A phenylalanine, flanked by isoleucines on neighbouring turns of a helix, marks the largely hydrophobic binding site on this target, a DUF5405 family protein from Serratia. All structures and binding effects described here come from computation, and none from experiment.

The target sequence: MHIEIGDKYVITADKYQFIVNQKMQFGNDSKHAGQSYLKQIAFCPTIGQVATVLTMNEVRSSEAKTLQEMQAQIDNFESLITASLSGTSKAQERAEEENHG

The starting design, an 83-residue helical minibinder: SSISEEMEEVERELDEAGEMLERNEVRRAVRLLFRLKRKIRELDARGADVDEIMLHMLVLMMLLQEAVEAAKEMKREAEEENQ

A model of the two together, with the target as the first chain:
Amino acid sequence: MHIEIGDKYVITADKYQFIVNQKMQFGNDSKHAGQSYLKQIAFCPTIGQVATVLTMNEVRSSEAKTLQEMQAQIDNFESLITASLSGTSKAQERAEEENHG
Amino acid sequence: SSISEEMEEVERELDEAGEMLERNEVRRAVRLLFRLKRKIRELDARGADVDEIMLHMLVLMMLLQEAVEAAKEMKREAEEENQ
């Protein structure tokens, strides 16, 4: 399992649990510019706990989203999910992957 | 039921949706989360503080979208094997 959540997180799994990883940057000089690594920040037995950890970590990061921004993102995901599940043509699915985020 | 009771029920159902995703019950999670979207908007309109549950909802929608894409990839791979 390898799930990227936005630009900040990667969810992986082992046999027993989900692992929440945060993408980190080396910040000590320019010769490492563009280099990143994964820091394991939580070990969660369930997907629900993954969601809780991500929710809490986003709140603590001081990058607040407004309710309007969250509603717009939820609407966008609803549209993407609905299109994927409708059984539309494979060509339509490929064309929309770039345009719907 | 009171706003507080409805908020607690939504929180419980969000946890339930996470369990559905863990079990790869994608269509059940879709039905639950799409219903919860409407419920959270109703609670917001009634003056409830929905910031935390809205963020929880958003995170679960991201996870759901990834699960849907994974299911499509598995279907695509199966079709390639039948060629």

The binder lays its third helix along target Met70, Ile74, Phe77 and Ile81, while its second helix reaches Asp75 and Glu78. Each candidate adds mutations to the running best, initially the starting design. Mutations are always in the binder; residues with three-letter names belong to the target unless marked otherwise.

What follows from phenylalanine 34 to tyrosine and arginine 76 to histidine? The phenylalanine rests on Glu78 and Ile81; the arginine has no lasting target contact.

Prediction: The candidate scores level with the running best and is not kept. Tyrosine hydrogen-bonds to Thr82 and the Glu78 backbone but leaves Ile81, perhaps an even trade. Histidine stays unengaged.

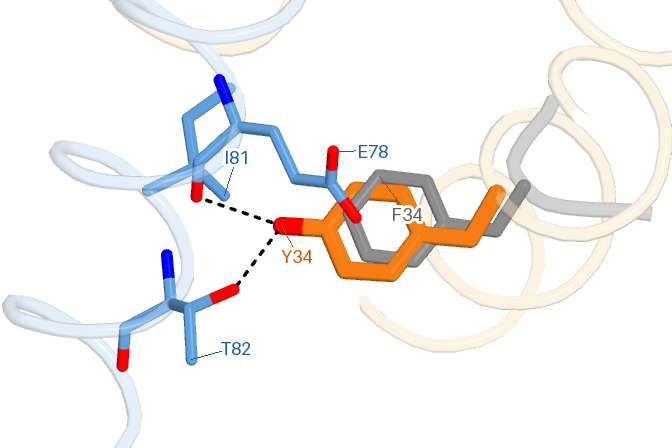
Phenylalanine 34 to tyrosine beside Glu78, Ile81 and Thr82, with the old side chain gray, the new one orange and target residues blue. Dashes in these pictures mark polar contacts in a single prediction; a bond that most other predictions lack is treated as absent in the text.

How do valine 50 to alanine and leucine 58 to glycine fare? The loop valine touches Leu67; the leucine lies against Lys65, Met70, Gln73, Ile74 and Phe77.

Prediction: A large predicted loss, with no reliable binding arrangement. Both mutations remove packing surface, and glycine may also loosen the third helix.

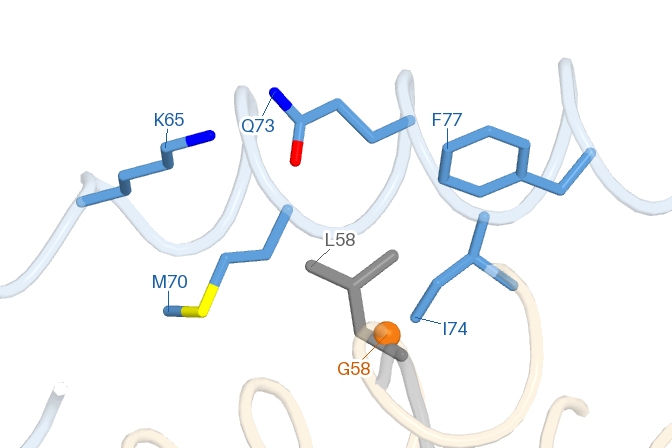
Leucine 58 to glycine, with Met70, Ile74 and Phe77.

What about leucine 21 to tyrosine, where the leucine grazes Ile47, and valine 50 to phenylalanine, where the valine meets Leu67?

Prediction: The candidate severely underperforms in silico and cannot be placed with confidence. Either ring might crowd the fold or the interface.

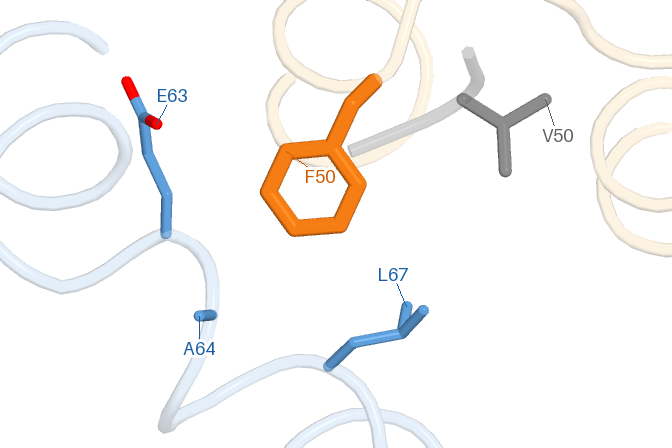
Valine 50 to phenylalanine near Glu63, Ala64 and Leu67.

What comes of arginine 27 to lysine and aspartate 44 to leucine? The arginine brushes Leu85, and the aspartate brushes Leu67 and Gln71.

Prediction: No clear change, so neither is kept. Lysine skims Thr88, Lys90 and Gln92, and leucine settles on Leu67, while binder Glu22 leaves Phe18 and Ile47. These peripheral changes may offset each other.

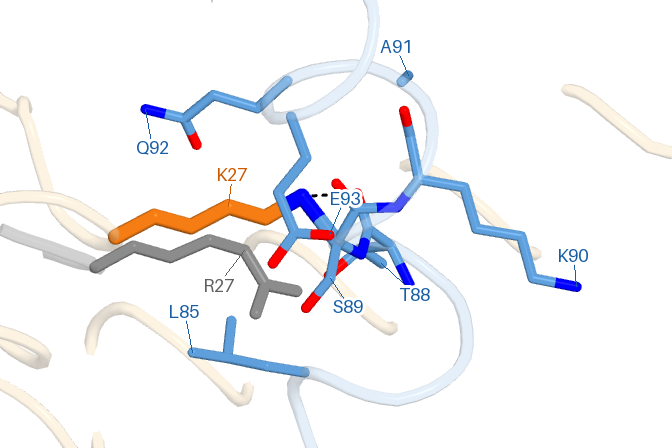
Arginine 27 to lysine near Leu85, Thr88, Lys90 and Gln92, with the old binder overlaid on the new pose.

How does the design respond to phenylalanine 34 to leucine and methionine 57 to glutamine? The ring covers Glu78 and Ile81, and the methionine meets Ile74.

Prediction: It is far less likely to bind, by the model, and no dependable complex emerges. Losing the ring or placing an amide against Ile74 could each weaken hydrophobic packing.

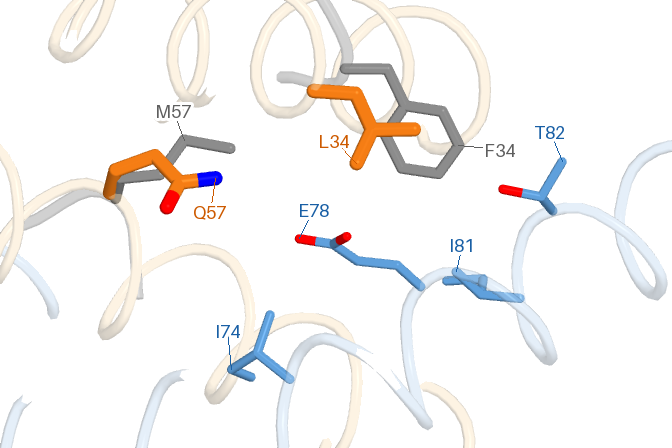
Phenylalanine 34 to leucine and methionine 57 to glutamine, with Ile74, Glu78 and Ile81.

What happens with leucine 55 to isoleucine and methionine 61 to lysine? The leucine touches Thr55 and Met70; the methionine spans Ile74, Phe77 and Glu78.

Prediction: The pair is predicted to impair binding sharply, leaving the binder's placement uncertain. Burying a charge beside Phe77 is probably costly, though isoleucine's branching near the backbone may contribute.

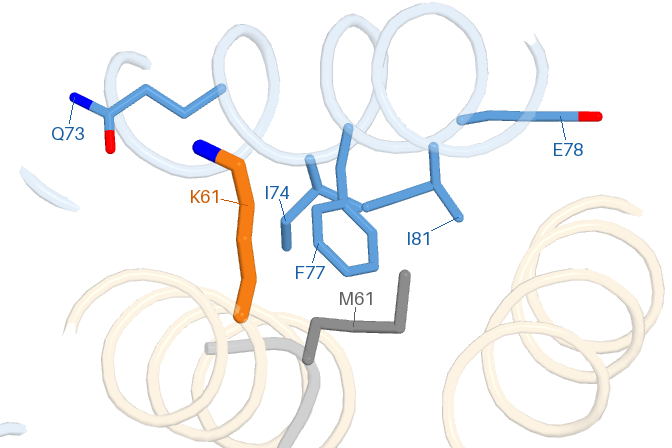
Methionine 61 to lysine among Ile74, Phe77 and Glu78.

What is the effect of leucine 64 to phenylalanine and glutamate 69 to threonine? The leucine contacts Ile81, and the glutamate hydrogen-bonds to Ser84.

Prediction: This candidate scores below the running best. Phenylalanine keeps Ile81, which binder Val30 and Met61 now also touch, but the shorter threonine drops the Ser84 bond, a possible cause.

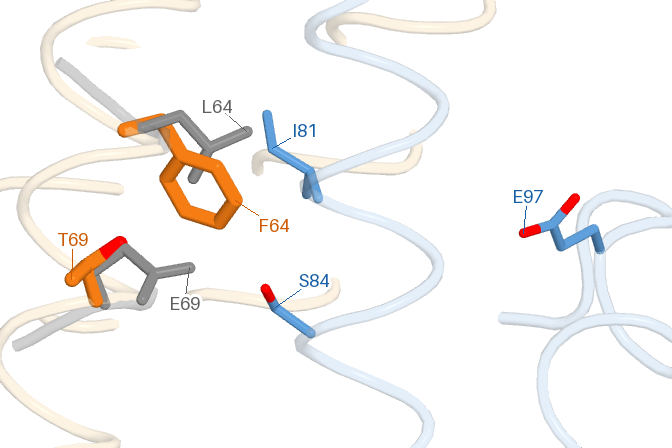
Leucine 64 to phenylalanine and glutamate 69 to threonine, with Ile81 and Ser84.

Where do glutamate 22 to methionine and aspartate 51 to phenylalanine lead? The glutamate lies against Phe18 and Ile47, the aspartate against Leu67.

Prediction: A predicted gain, and this becomes the running best. Methionine retains only Phe18, whereas phenylalanine spreads over Thr55, Val59, Arg60, Leu67 and Met70. Binder Asp49 gains a salt bridge with Arg60, and binder Glu52 a hydrogen bond to Thr52. Exchanging a charge for a ring on this mostly nonpolar patch plausibly helps, though the mutations are not tested apart.

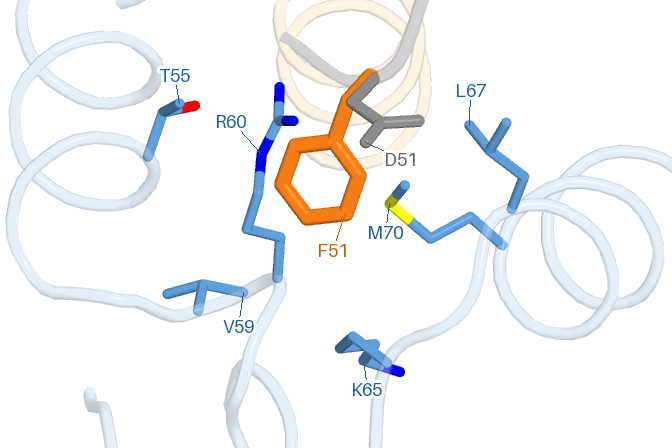
Aspartate 51 to phenylalanine among Thr55, Val59, Arg60, Leu67 and Met70, with the old binder overlaid on the new pose.

How do phenylalanine 34 to valine and methionine 57 to tyrosine compare? The original residues touch Glu78 and Ile81, and Ile74, respectively.

Prediction: The candidate underperforms in silico. Tyrosine holds Ile74, but valine falls out of contact, and binder Glu69 loses its Ser84 bond. Alongside the tyrosine and leucine variants, this suggests position 34 prefers an aromatic ring.

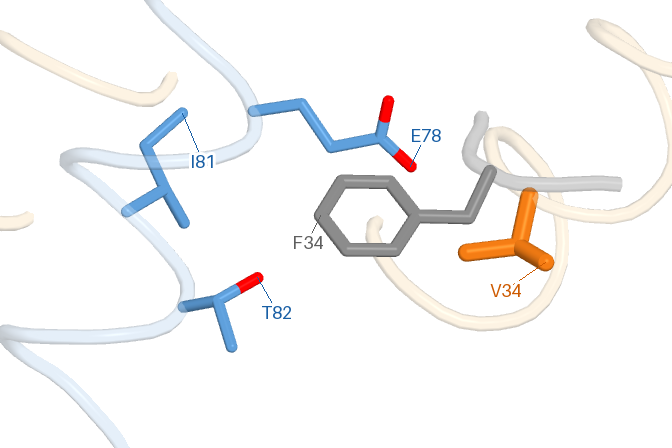
Phenylalanine 34 to valine beside Glu78, Ile81 and Thr82.

What results from valine 30 to isoleucine and methionine 61 to isoleucine? The valine touches Leu85; the methionine reaches Ile74, Phe77 and Glu78.

Prediction: The design is less likely to bind, by the model. Position 30 trades Leu85 for Ile81, and position 61 loses Glu78. Methionine's long, flexible chain may fit here better than a branched one.

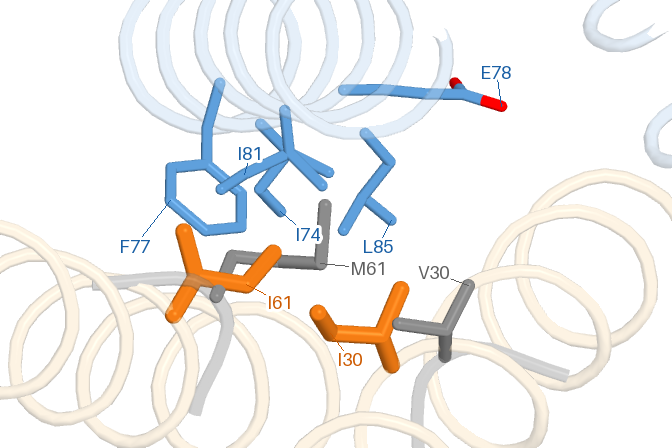
Methionine 61 to isoleucine and valine 30 to isoleucine, with Ile74, Phe77, Glu78, Ile81 and Leu85.

What about lysine 37 to methionine and leucine 58 to valine? The lysine lies along Ile74 and forms salt bridges with Asp75 and Glu78; the leucine meets Met70, Gln73, Ile74 and Phe77.

Prediction: Together they are predicted to impair binding. Methionine preserves the packing but cannot pair with the acids, and the shorter valine gives up Gln73 and Phe77. Either could account for the decline.

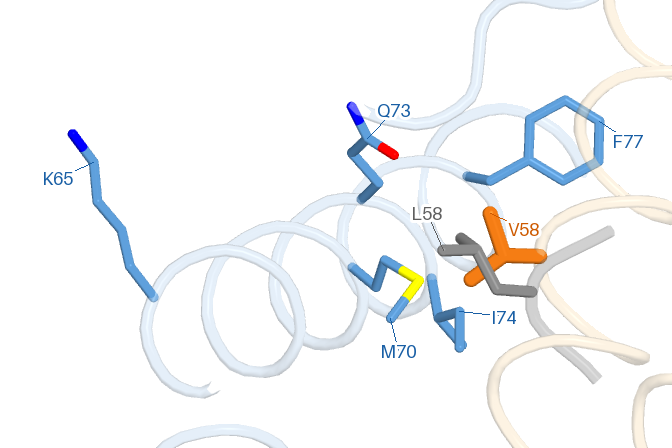
Leucine 58 to valine, with Met70, Gln73, Ile74 and Phe77.

How do aspartate 44 to lysine and phenylalanine 51 to leucine perform? The aspartate grazes Leu67; the ring covers Thr55, Val59, Arg60, Leu67 and Met70.

Prediction: They score below the running best. Lysine finds no stable partner, and leucine keeps most of the ring's neighbours, swapping Arg60 for Glu63. The contacts explain little, though leucine may fill the space less fully.

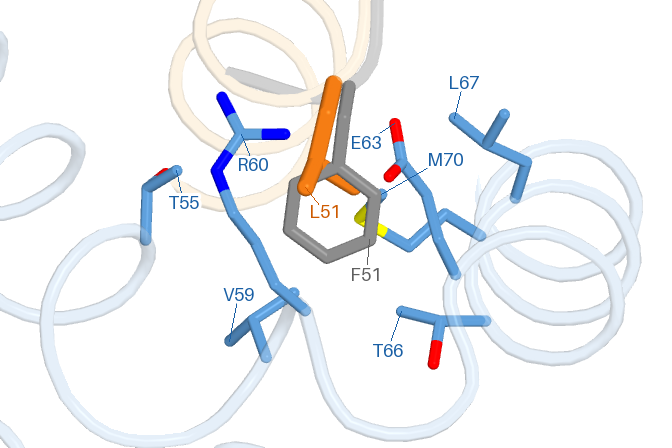
Phenylalanine 51 to leucine among Thr55, Val59, Arg60, Glu63, Leu67 and Met70.

What follows from leucine 55 to alanine and leucine 64 to arginine? The first leucine now contacts Ala51, Leu54 and Met70, the second Ile81.

Prediction: A steep predicted loss, without a trustworthy complex. Alanine probably leaves a gap, while arginine brings charge to a hydrophobic surface.

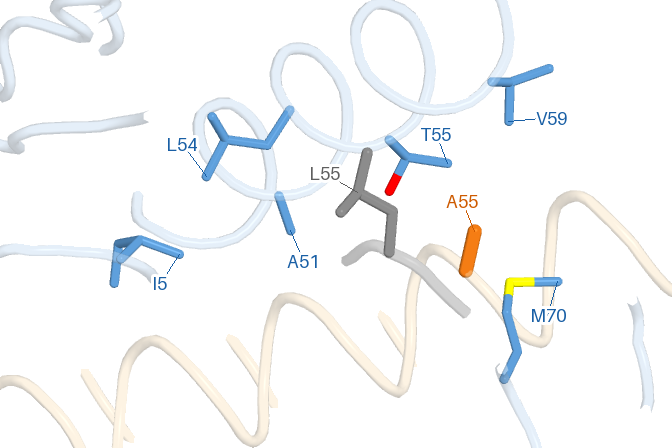
Leucine 55 to alanine near Ala51, Leu54 and Met70.

What happens with leucine 58 to proline and leucine 64 to methionine? The former touches Met70, Gln73, Ile74 and Phe77, the latter Ile81.

Prediction: The candidate scores far below the running best, and its position on the target is unresolved. Proline is the likelier cause, since it breaks backbone hydrogen bonding within the main binding helix.

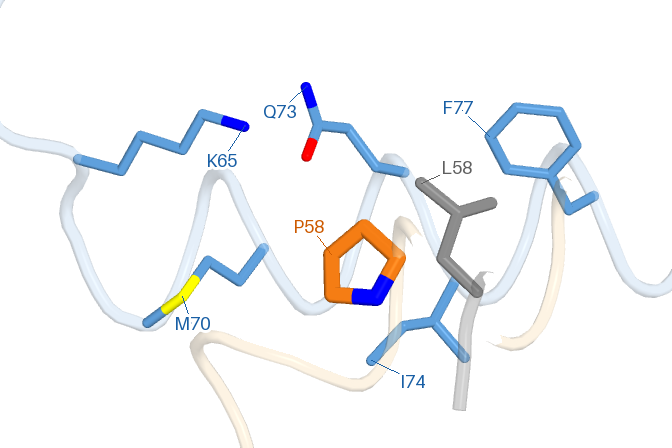
Leucine 58 to proline, with Met70, Gln73, Ile74 and Phe77.

What comes of glutamate 66 to leucine and lysine 75 to arginine? The glutamate only skims His2 and Ile3, and the lysine Thr88.

Prediction: The candidate strongly outperforms in silico and becomes the running best. The binder shifts, and leucine nestles among Ile5, Ile47, Val50 and Ala51, while arginine remains marginal at Thr88. Filling that hydrophobic pocket probably drives the gain, despite the loss of the Arg60 salt bridge and some packing elsewhere.

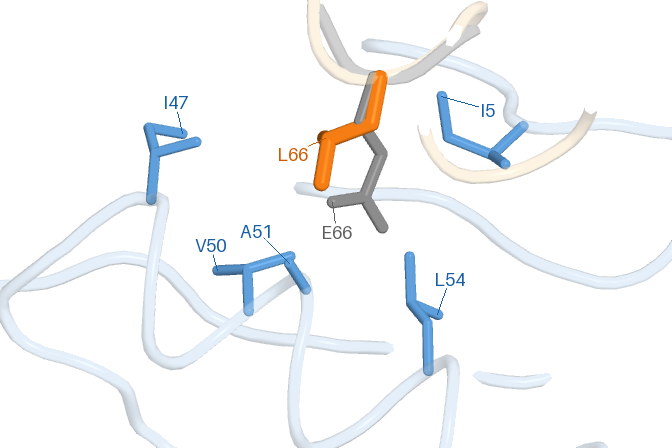
Glutamate 66 to leucine among Ile5, Ile47, Val50 and Ala51, with the old binder overlaid on the new pose.

What is the effect of phenylalanine 51 to isoleucine and glutamate 69 to glutamine? The ring now rests on Leu67 and Met70; the glutamate touches Ile3 and hydrogen-bonds to Ser84.

Prediction: A predicted loss. Glutamine keeps those contacts, but isoleucine lets go of Met70, and binder Lys72 loses its own Ser84 bond. As with leucine earlier, a smaller side chain at 51 may cover too little.

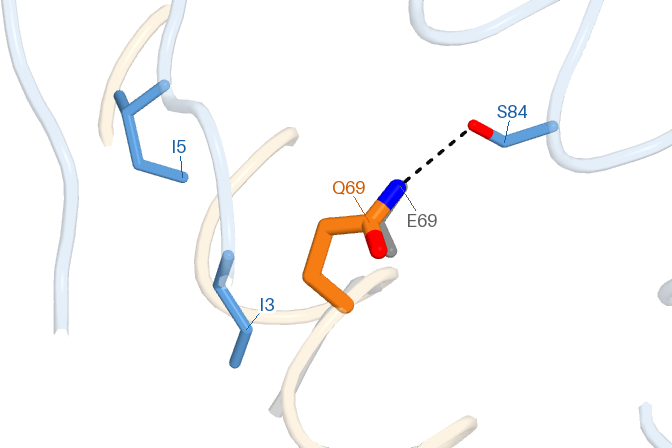
Glutamate 69 to glutamine beside Ile3, Ile5 and Ser84.

How do aspartate 44 to serine and leucine 58 to glutamine fare? The aspartate brushes Leu67; the leucine contacts Lys65, Met70, Gln73, Ile74 and Phe77.

Prediction: The pair is predicted to improve binding and becomes the running best. Serine makes no lasting contact. Glutamine leaves Lys65 and Phe77 but keeps the other neighbours and hydrogen-bonds to target Glu58. Unlike glycine, valine or proline, it combines reach with a helix-friendly shape, which may explain the gain, although serine could contribute.

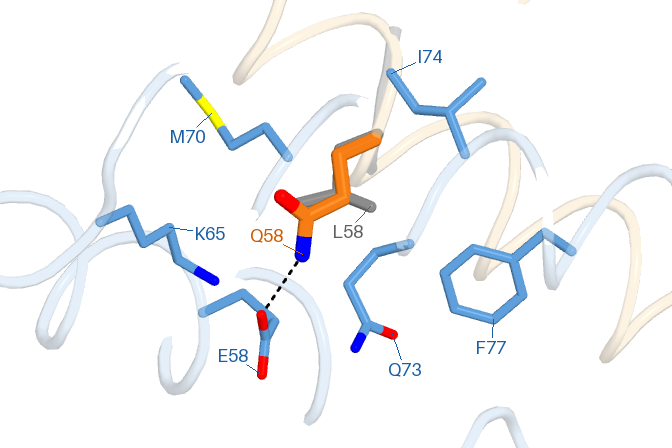
Leucine 58 to glutamine, with target Glu58, Met70, Gln73 and Ile74.

Where do lysine 37 to histidine and alanine 70 to valine lead? The lysine lies along Ile74 and pairs with Asp75 and Glu78; the alanine touches Ile47.

Prediction: The candidate performs about equally in silico and is not kept. Valine stays on Ile47. Histidine retains the packing and replaces the salt bridges with a hydrogen bond to Glu78, so a polar partner may suffice here.

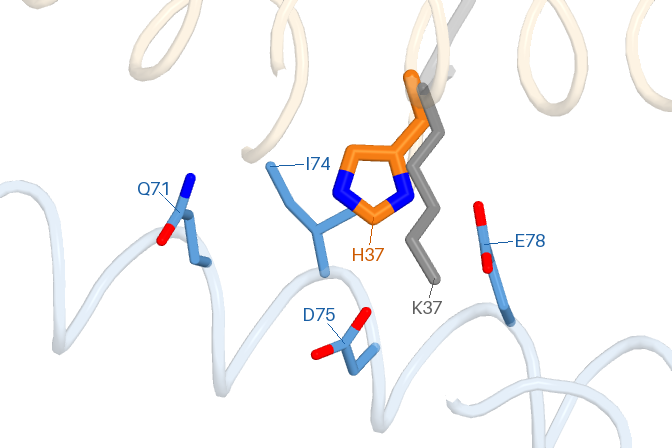
Lysine 37 to histidine beside Ile74, Asp75 and Glu78.

The overall best carries glutamate 22 to methionine, aspartate 44 to serine, aspartate 51 to phenylalanine, leucine 58 to glutamine, glutamate 66 to leucine and lysine 75 to arginine. It scores far above the starting design, with a confidently modelled interface.

Its sequence: SSISEEMEEVERELDEAGEMLMRNEVRRAVRLLFRLKRKIRELSARGADVFEIMLHMQVLMMLLQLAVEAAKEMRREAEEENQ

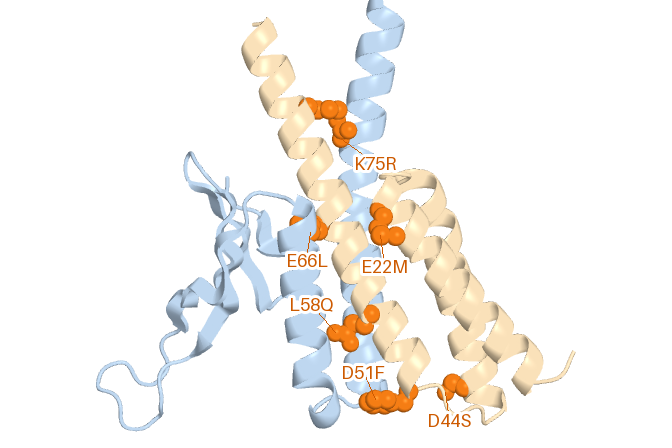
The final complex, with the target pale blue, the binder pale orange and side chains that differ from the start as orange spheres.

For this target, the predictions favor a continuous hydrophobic helix face, with binder Met54, Leu55, Met57, Met61, Met62 and Leu64 covering the surface around Met70, Ile74, Phe77 and Ile81. They favor a phenylalanine at binder position 51 against Leu67 and Met70, a leucine at 66 in the pocket by Ile5, Ile47 and Val50, and an aromatic ring at 34. Polar groups fit where they find partners: glutamine at 58 for target Glu58, lysine or histidine at 37 for Glu78, and a long hydrogen-bonding side chain at 69 for Ser84.

Because mutations come in pairs, these individual preferences remain inferences. The predictions argue against glycine or proline within the binding helix, positive charge at 61 or 64, and smaller or beta-branched replacements at 34, 51, 55, 58 and 61.